Designing a nanobody against an anti-sigma factor antagonist from Streptomycetaceae

Target, possibly a single domain of the protein: MAVNGNDFRTAVSRWDGQVTVAITGEIDLATAAELESRVKECLAHRPRRIDLDFAQVRFCDCSGAHTLERLHHQAQEEGVVLKVTDVRAPIVARLFDLSGLADLVDG

Starting nanobody, numbered sequentially along the chain: QVQLVESGGGLVQAGGSLRLSCAASGFTFRGGIFYWYRQAPGKEREWVAAIVISEGIIEYADSVKGRFTISRDNAKNTVYLQMNSLKPEDTAVYYCYVLMRYEYWGQGTQVTVSA

Computed backbone of the complex, before any changes:
């Protein structure tokens, strides 16, 4: 299903208790719930680790940050390591700094 | 306390221009990210443009790139959105929003673009 105007997509790969969710596009009010739902599906399989690959994420706002906070909290409660990898967009990196999400990045 | 007040909205014909202003009080320009969002009737609020206040890093949504310009005036504690080549699909309530220590939204200003 195409996301209007920003081509938001997720792709999940799994290997040996590890999950990578590759995210493309923009994380905002229109897409944050879809991201949350997809990562919650991954959490239901109780992997050891989920990596959210941000290499193709060009924008993320506070709705995205709130979603990541909720997912991080849920992952911690379930004993799953959740990390954000490969943040390339400078505005996303700055959002993470201001929102206190630095612990999610690399560790 | 941070307050954000938008101004500059109105009715304009397609192809026209408007300049929106967002005057902030309760903070000084330093670390923070300022966003313009818009919300058309019956649609979700969507981002339009963003600026990292201290570094001047700017991003635009694809739908407005090349037509809209975000800028700031530190002396007036104000962020602007210059909107050129306006289209009917730009019709929306435009909101400013700032993330610093806390999150604050303005009340919005209506932009209507007639064919």
């Amino acid at each position: 299903m195409a996301v209007n105007g920003n081509d938001f997509r997720t792709a999940v790969s799994r290997w040996d208790g590890q999950v990578t969710v590759a995210i493309t596009g923009e994380i905002d009010l229109a897409t944050a719930a879809e991201l949350e739902s997809r990562v919650k599906e991954c959490l239901a399989h109780r992997p050891r680790r989920i990596d959210l690959d941000f290499a193709q994420v060009r924008f993320c706002d506070c709705s995205g940050a709130h979603t990541l906070e909720r997912l991080h909290h849920q992952a911690q409660e379930e004993g799953v390591v959740l990390k954000v990898t490969d943040v390339r967009a400078p505005i996303v990196a700055r959002l993470f700094d201001l929102s206190g999400l630095a612990d999610l990045v690399d560790g | 306390q941070v307050q954000l007040v938008e101004s500059g909205g109105g009715l304009v014909q397609a192809g026209g221009s408007l300049r929106l202003s967002c005057a902030a009080s309760g903070f000084t320009f330093r670390g923070g990210i300022f966003y313009w969002y818009r919300q058309a009737p019956g649609k979700e609020r969507e981002w339009v443009a963003a600026i990292v206040i201290s570094e001047g890093i700017i991003e635009y949504a694809d739908s407005v790139k090349g037509r809209f310009t975000i800028s700031r005036d530190n002396a007036k504690n104000t962020v602007y959105l210059q909107m050129n080549s306006l289209k009917p699909e730009d019709t929306a309530v435009y909101y400013c929003y700032v993330l610093m220590r806390y999150e604050y939204w303005g009340q919005g200003t209506q932009v209507t673009v007639s064919a």

All structures and outcomes here are computed rather than measured, with binding judged by scoring the interfaces of predicted complexes.

1. What does G32->A/V52->S, in CDR1 and CDR2, do to the starting nanobody? Result: the mutant is far less likely to bind, by the model, and has no reliable pose. Binder V52 originally packs against target I91 and R94, while binder G32 only grazes target L98. A small, polar serine may cover that helical surface poorly, though either substitution could be responsible. The starting sequence remains the working design.

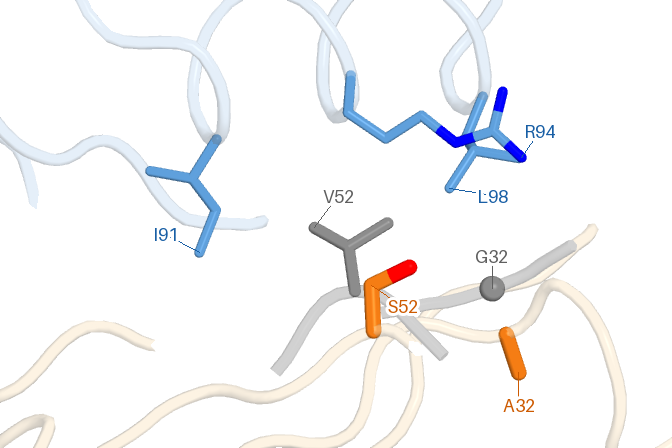
V52->S/G32->A overlaid on the earlier pose near target I91, R94 and L98, with old side chains gray, new ones orange and target residues blue. The close-ups each come from a single predicted structure, whose polar contacts are dashed; the discussion ignores those that don't recur across predictions.

2. How does G32->F/I33->V/L99->N/E103->Y, in CDR1 and CDR3, compare? Result: it is far inferior by the score and is discarded. In the working design, binder I33 meets target I91, R94, L95 and L98, binder L99 meets target C62 and L98, and binder E103 hydrogen-bonds to target H66. Polar asparagine plausibly suits the nonpolar patch less than leucine, but the model finds no dependable complex to inspect.

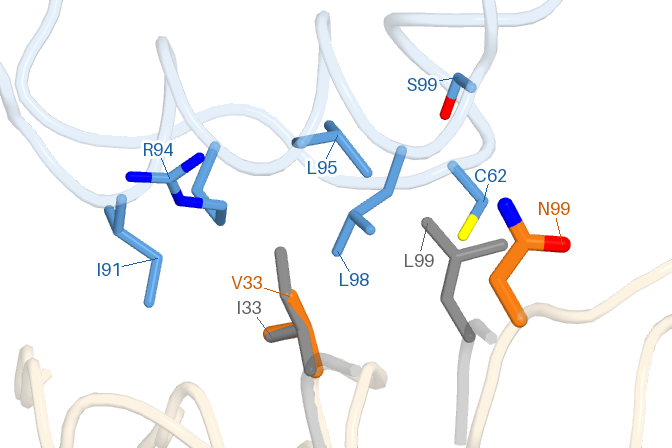
I33->V/L99->N beside target C62, I91, R94, L95, L98 and S99.

3. What follows from V52->K/E103->S, in CDR2 and CDR3? Result: a much weaker binder is expected, with no convincing placement on the target. Lysine would bring a positive charge beside target R94, where valine offers nonpolar packing. Serine may also be too short to keep binder E103's contacts with target C62 and H66. Neither is kept.

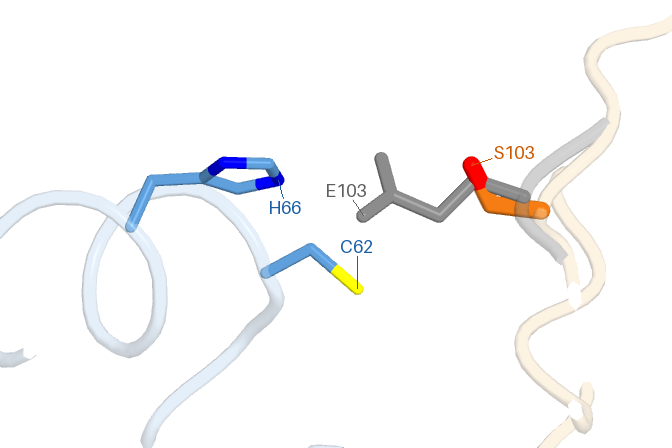
E103->S overlaid on the earlier pose, with target C62 and H66.

4. What is the effect of G31->D/I57->A, in CDR1 and CDR2? Result: the mutant is superior by the score and becomes the working design. Binder D31 makes a backbone hydrogen bond with target R94, where glycine had no stable contact, and binder A57 still rests on target P90.

Elsewhere, binder Y35 gains a hydrogen bond to the backbone of target C60, binder W47 gains one to target D28, and binder D62 forms a salt bridge with target R58. Binder E55 loses its salt bridge to target R94, and binder I33 and R45 leave target I91 and L29, respectively. The nanobody seems to settle differently, and neither substitution can take sole credit.

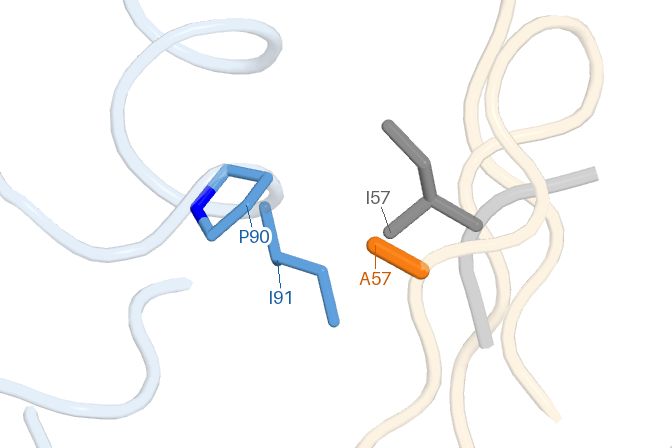
I57->A next to target P90 and I91.

5. Does I33->V/Y97->T, in CDR1 and CDR3, change the prediction? Result: the score is about level, so the working design stays. Binder V33 keeps target R94 but loses L95 and L98, and binder T97 lacks tyrosine's contact with target C62. Binder L99 picks up target L95 and binder E103 touches target C62, which may compensate for the shorter side chains.

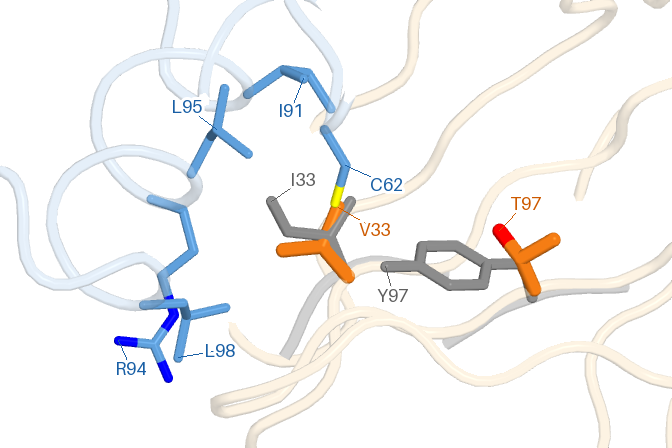
I33->V/Y97->T with target C62, I91, R94, L95 and L98.

6. How does G32->Y/Y35->G/E59->L/Y97->F, spanning all three CDRs, fare? Result: binding is far less likely, by the model, and the mutant is dropped without a credible pose. Glycine removes the side chain with which binder Y35 packs against target F59 and D61 and hydrogen-bonds to target C60. That loss is a plausible cause, although binder E59, against target I91, and two other positions change too.

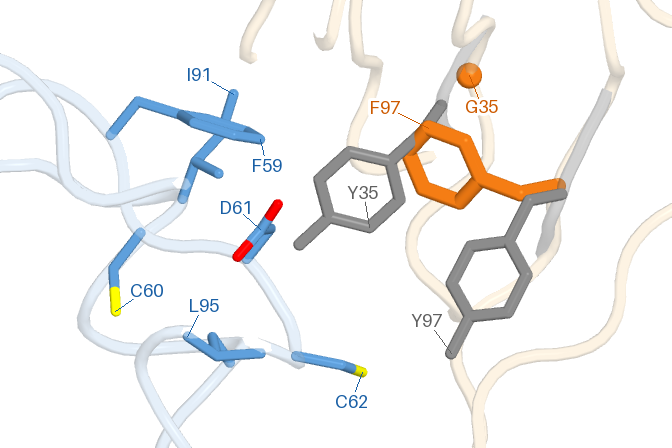
Y35->G/Y97->F among target F59, C60, D61, C62, I91 and L95.

7. What happens with G32->P/I33->F/Y35->R/A57->E, in CDR1 and CDR2? Result: the score marks it as far inferior, and it is set aside. No trustworthy complex emerges. Phenylalanine may crowd binder I33's place against target R94, L95 and L98, while charged residues replace binder Y35 beside target F59 and binder A57 beside target P90. Any of these could upset the packing.

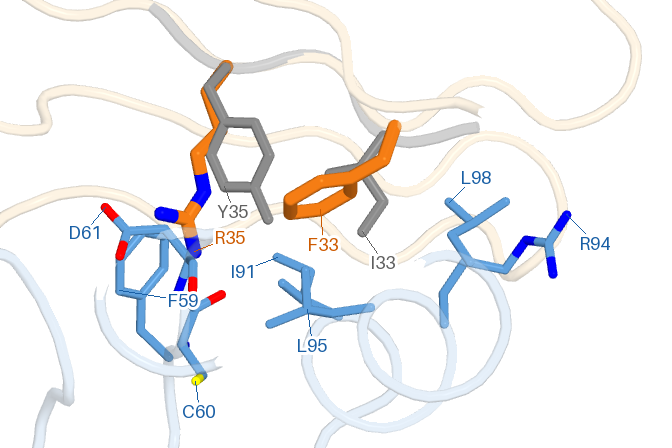
Y35->R/I33->F overlaid on the earlier pose, near target F59, C60, D61, I91, R94, L95 and L98.

8. Where does F29->I/I53->V/M100->T/E103->G, across the three CDRs, leave the design? Result: this mutant is expected to be a stronger binder, and all four substitutions carry forward. Binder positions 29, 53 and 103 have no stable target contact before or after, and T100 only brushes target L98, as methionine did. The contacts do not explain the gain, but binder E103 appears dispensable in this design.

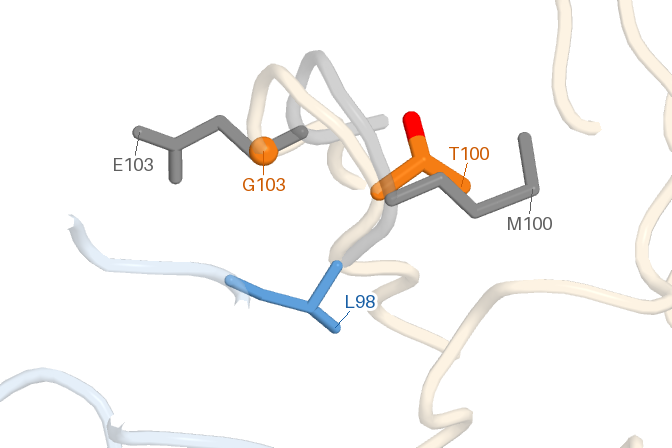
M100->T/E103->G with target L98.

9. What does T28->S/F34->A, both in CDR1, do? Result: the mutant is more likely to bind, by the model, and becomes the working design. Neither position holds a contact with the target before or after. However, binder Y37 now packs against target D61, binder E59 packs against target R58, and binder Y60 makes a backbone hydrogen bond with that arginine. An indirect adjustment of the binding face is a possible explanation.

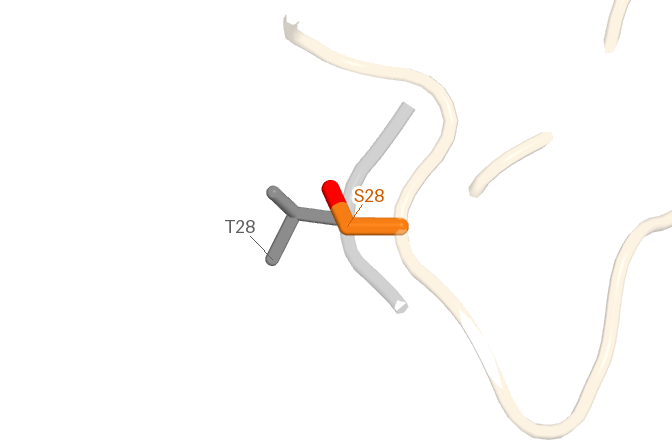
T28->S, with no target residue close enough to be drawn.

10. How does A50->W/A57->W, both in CDR2, perform? Result: it is far inferior by the score and is not adopted. Binder W50 keeps target F59 and adds I91, while binder W57 stays on target P90. Other contacts appear, including a hydrogen bond from binder S54 to target R94. Yet binder D31 and W47 lose their hydrogen bonds to target R94 and D28, and binder Y37 loses its packing on target D61. The large rings probably shift the nanobody into a poorer fit, despite the added contacts.

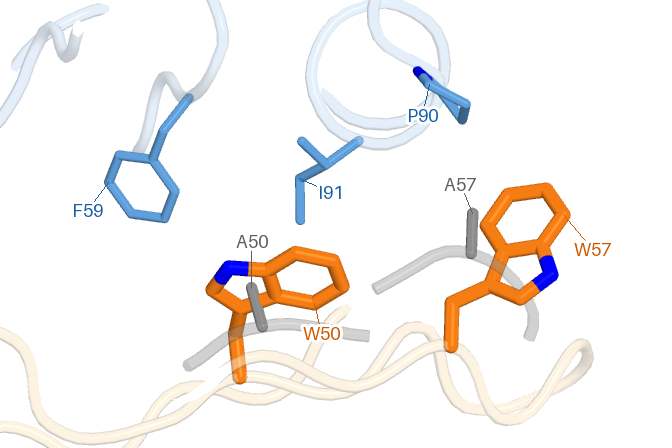
A50->W/A57->W against target F59, P90 and I91.

11. What comes of I33->V/Y35->K/I51->V/L99->H, across the three CDRs? Result: the model expects a much weaker binder and cannot place it with confidence, so the working design stands. Lysine lacks the ring that binder Y35 lays against target F59, and histidine is more polar than binder L99, which meets target C62 and L98. These seem likelier causes than trimming binder I51, which scarcely reaches target I91.

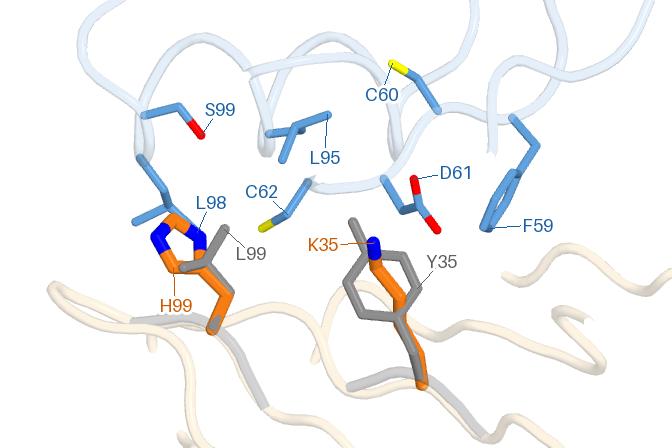
Y35->K/L99->H overlaid on the earlier pose, with target F59, C60, D61, C62, L95, L98 and S99.

12. How does the model treat D31->V/I33->F/Y97->G/L99->I, in CDR1 and CDR3? Result: it rates binding as far less likely, with no settled pose, and the mutant is discarded. Valine removes binder D31's negative charge near target R94, and glycine removes binder Y97's packing against target C62. Binder positions 33 and 99 stay hydrophobic but change shape, so nonpolar character alone may not be enough beside target L98.

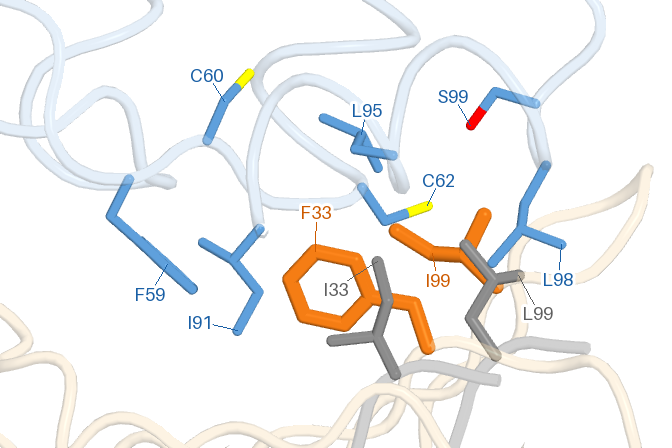
I33->F/L99->I near target F59, C60, C62, I91, L95, L98 and S99.

13. What is predicted for I33->E/T100->F, in CDR1 and CDR3? Result: a much weaker binder is expected, and neither substitution is kept. The model offers no reliable complex. Glutamate could pair with target R94 in principle, but it would also put a charge against target L95 and L98, which is probably costly. Added bulk at binder position 100, on the edge of target L98, may contribute.

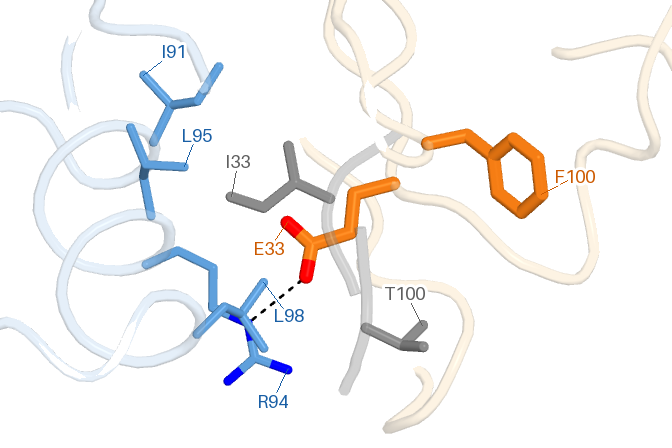
I33->E/T100->F beside target I91, R94, L95 and L98.

14. How does D31->E/G32->Q/E59->K/Y97->F, across the three CDRs, rank? Result: it is far inferior by the score, lacks a dependable pose and is dropped. In the working design, binder E59 forms a salt bridge with target R58 and packs against target R58 and I91. Lysine would turn that attraction into repulsion, a likely explanation that the three accompanying substitutions leave unproven.

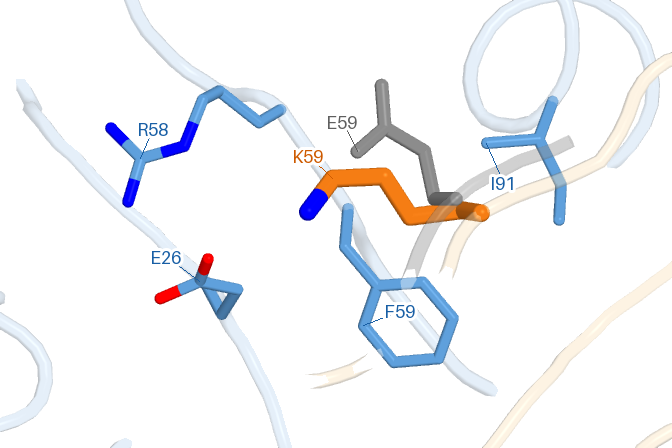
E59->K with target E26, R58, F59 and I91.

15. What does G32->P/Y97->E, in CDR1 and CDR3, bring? Result: the mutant is less likely to bind, by the model, and is not kept. Binder E97 only grazes target C62, where tyrosine packed, and binder P32 brushes target L98 but no longer R94. Binder D31 gains packing against target R94. Since threonine at 97 is tolerated in mutant 5, the cost may come from a negative charge near target D61 or from proline constraining CDR1.

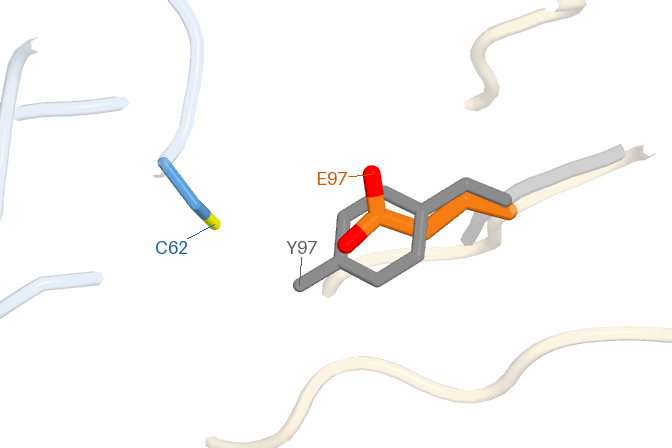
Y97->E next to target C62.

16. Does V52->I/E55->D, both in CDR2, make a difference? Result: binding is about equally likely, by the model, and the working design is unchanged. Binder I52 keeps target I91 and R94 and adds P90, which binder A57 gives up. Binder position 55 has no stable contact with either acid. Hydrogen bonds from binder Y35 to target C60 and binder W47 to target D28 disappear, perhaps offsetting the extra packing.

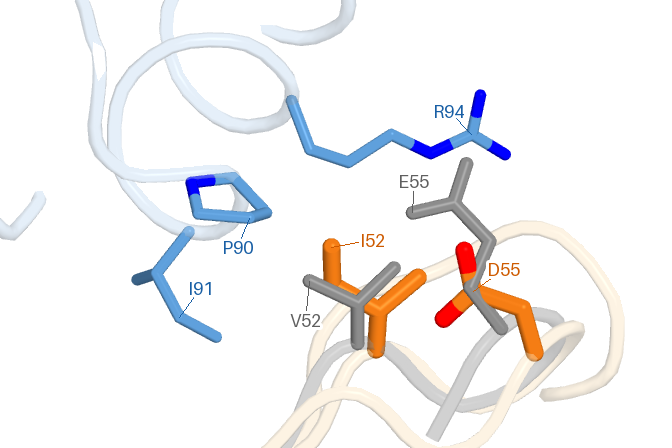
V52->I/E55->D near target P90, I91 and R94.

17. How does I33->V/Y35->V, both in CDR1, compare? Result: a weaker binder is expected, so it is left behind. Binder V33 again keeps only target R94. Binder V35 holds target F59 but loses D61 and the hydrogen bond to C60, while binder A50 gains target I91. Because I33->V is tolerated in mutant 5, losing the tyrosine is the likelier cause, although the backgrounds differ.

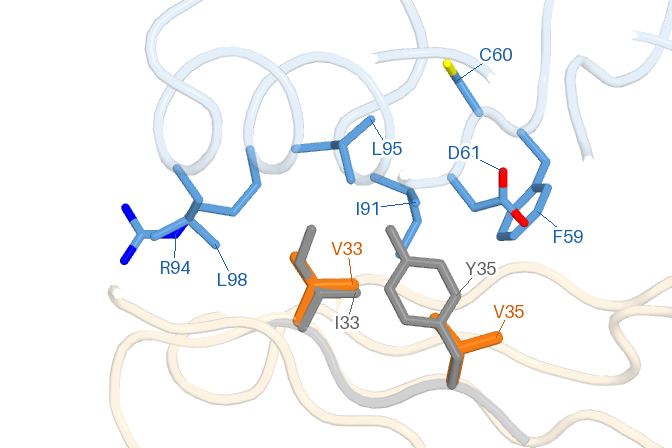
I33->V/Y35->V among target F59, C60, D61, I91, R94, L95 and L98.

18. What is the outcome of Y35->I/Y97->G, in CDR1 and CDR3? Result: the mutant is inferior by the score and is not carried forward. Binder I35 reaches only target F59, and binder G97 has no stable contact. Binder Y37 also loses its packing against target D61, and binder W47 loses target D28. Aliphatic side chains at 35 seem unable to span this target loop as tyrosine does.

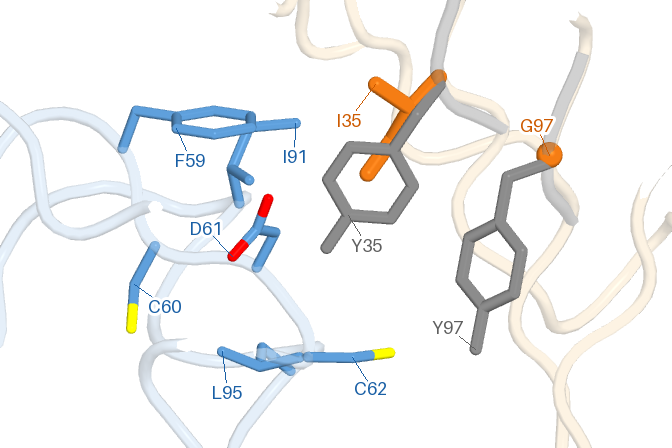
Y35->I/Y97->G with target F59, C60, D61, C62, I91 and L95.

19. How does V52->I/Y102->G, in CDR2 and CDR3, fare? Result: the score is essentially unchanged, and the working design is retained. Binder I52 again adds target P90, and binder position 102 has no stable contact either way. Binder Y35 loses its hydrogen bond to target C60, and binder Y37 and E59 lose packing against target D61 and R58. As in mutant 16, the larger side chain appears to trade contacts without a net gain.

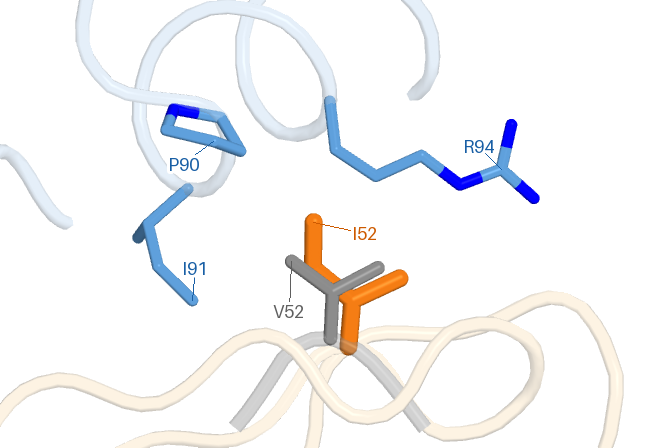
V52->I against target P90, I91 and R94.

The best design overall is mutant 9, which carries T28->S/F29->I/G31->D/F34->A/I53->V/I57->A/M100->T/E103->G. It is far superior to the starting nanobody by the score, and its predicted interface is confident.

Final sequence: QVQLVESGGGLVQAGGSLRLSCAASGFSIRDGIAYWYRQAPGKEREWVAAIVVSEGAIEYADSVKGRFTISRDNAKNTVYLQMNSLKPEDTAVYYCYVLTRYGYWGQGTQVTVSA

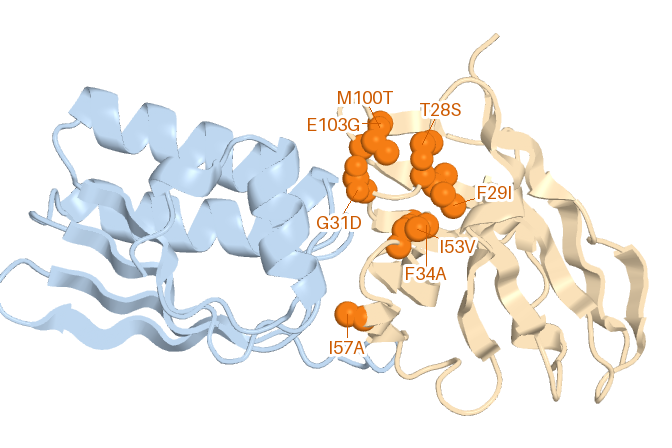
The whole final complex, with the target pale blue, the binder pale orange and side chains that differ from the start as orange spheres.

What does this target want from a binder? On its helical patch of P90, I91, R94, L95 and L98, the predictions favor moderately sized nonpolar side chains: binder I33, valine or isoleucine at 52, and L99, which also covers target C62. Binder A57 suffices against target P90, and binder D31 adds a backbone hydrogen bond with target R94.

On the target's loops, the predictions favor aromatic residues that can also hydrogen-bond. Binder Y35 spans target F59 to D61, binder Y37 meets target D61, and binder W47 meets target E26, D28 and F59. Every mutant replacing Y35 is inferior by the score, though none changes it alone, whereas Y97 can give way to threonine. Acidic binder E59 and D62 complement target R58.

The predictions argue against paired tryptophans at binder positions 50 and 57, a charge or a large ring at 33, polar residues at 52 or 99, and a positive charge at 59. They also favor keeping G32. These cautions all come from combined substitutions, as do the gains, which arise from mostly smaller side chains at or beyond the edge of the interface while its core stays intact.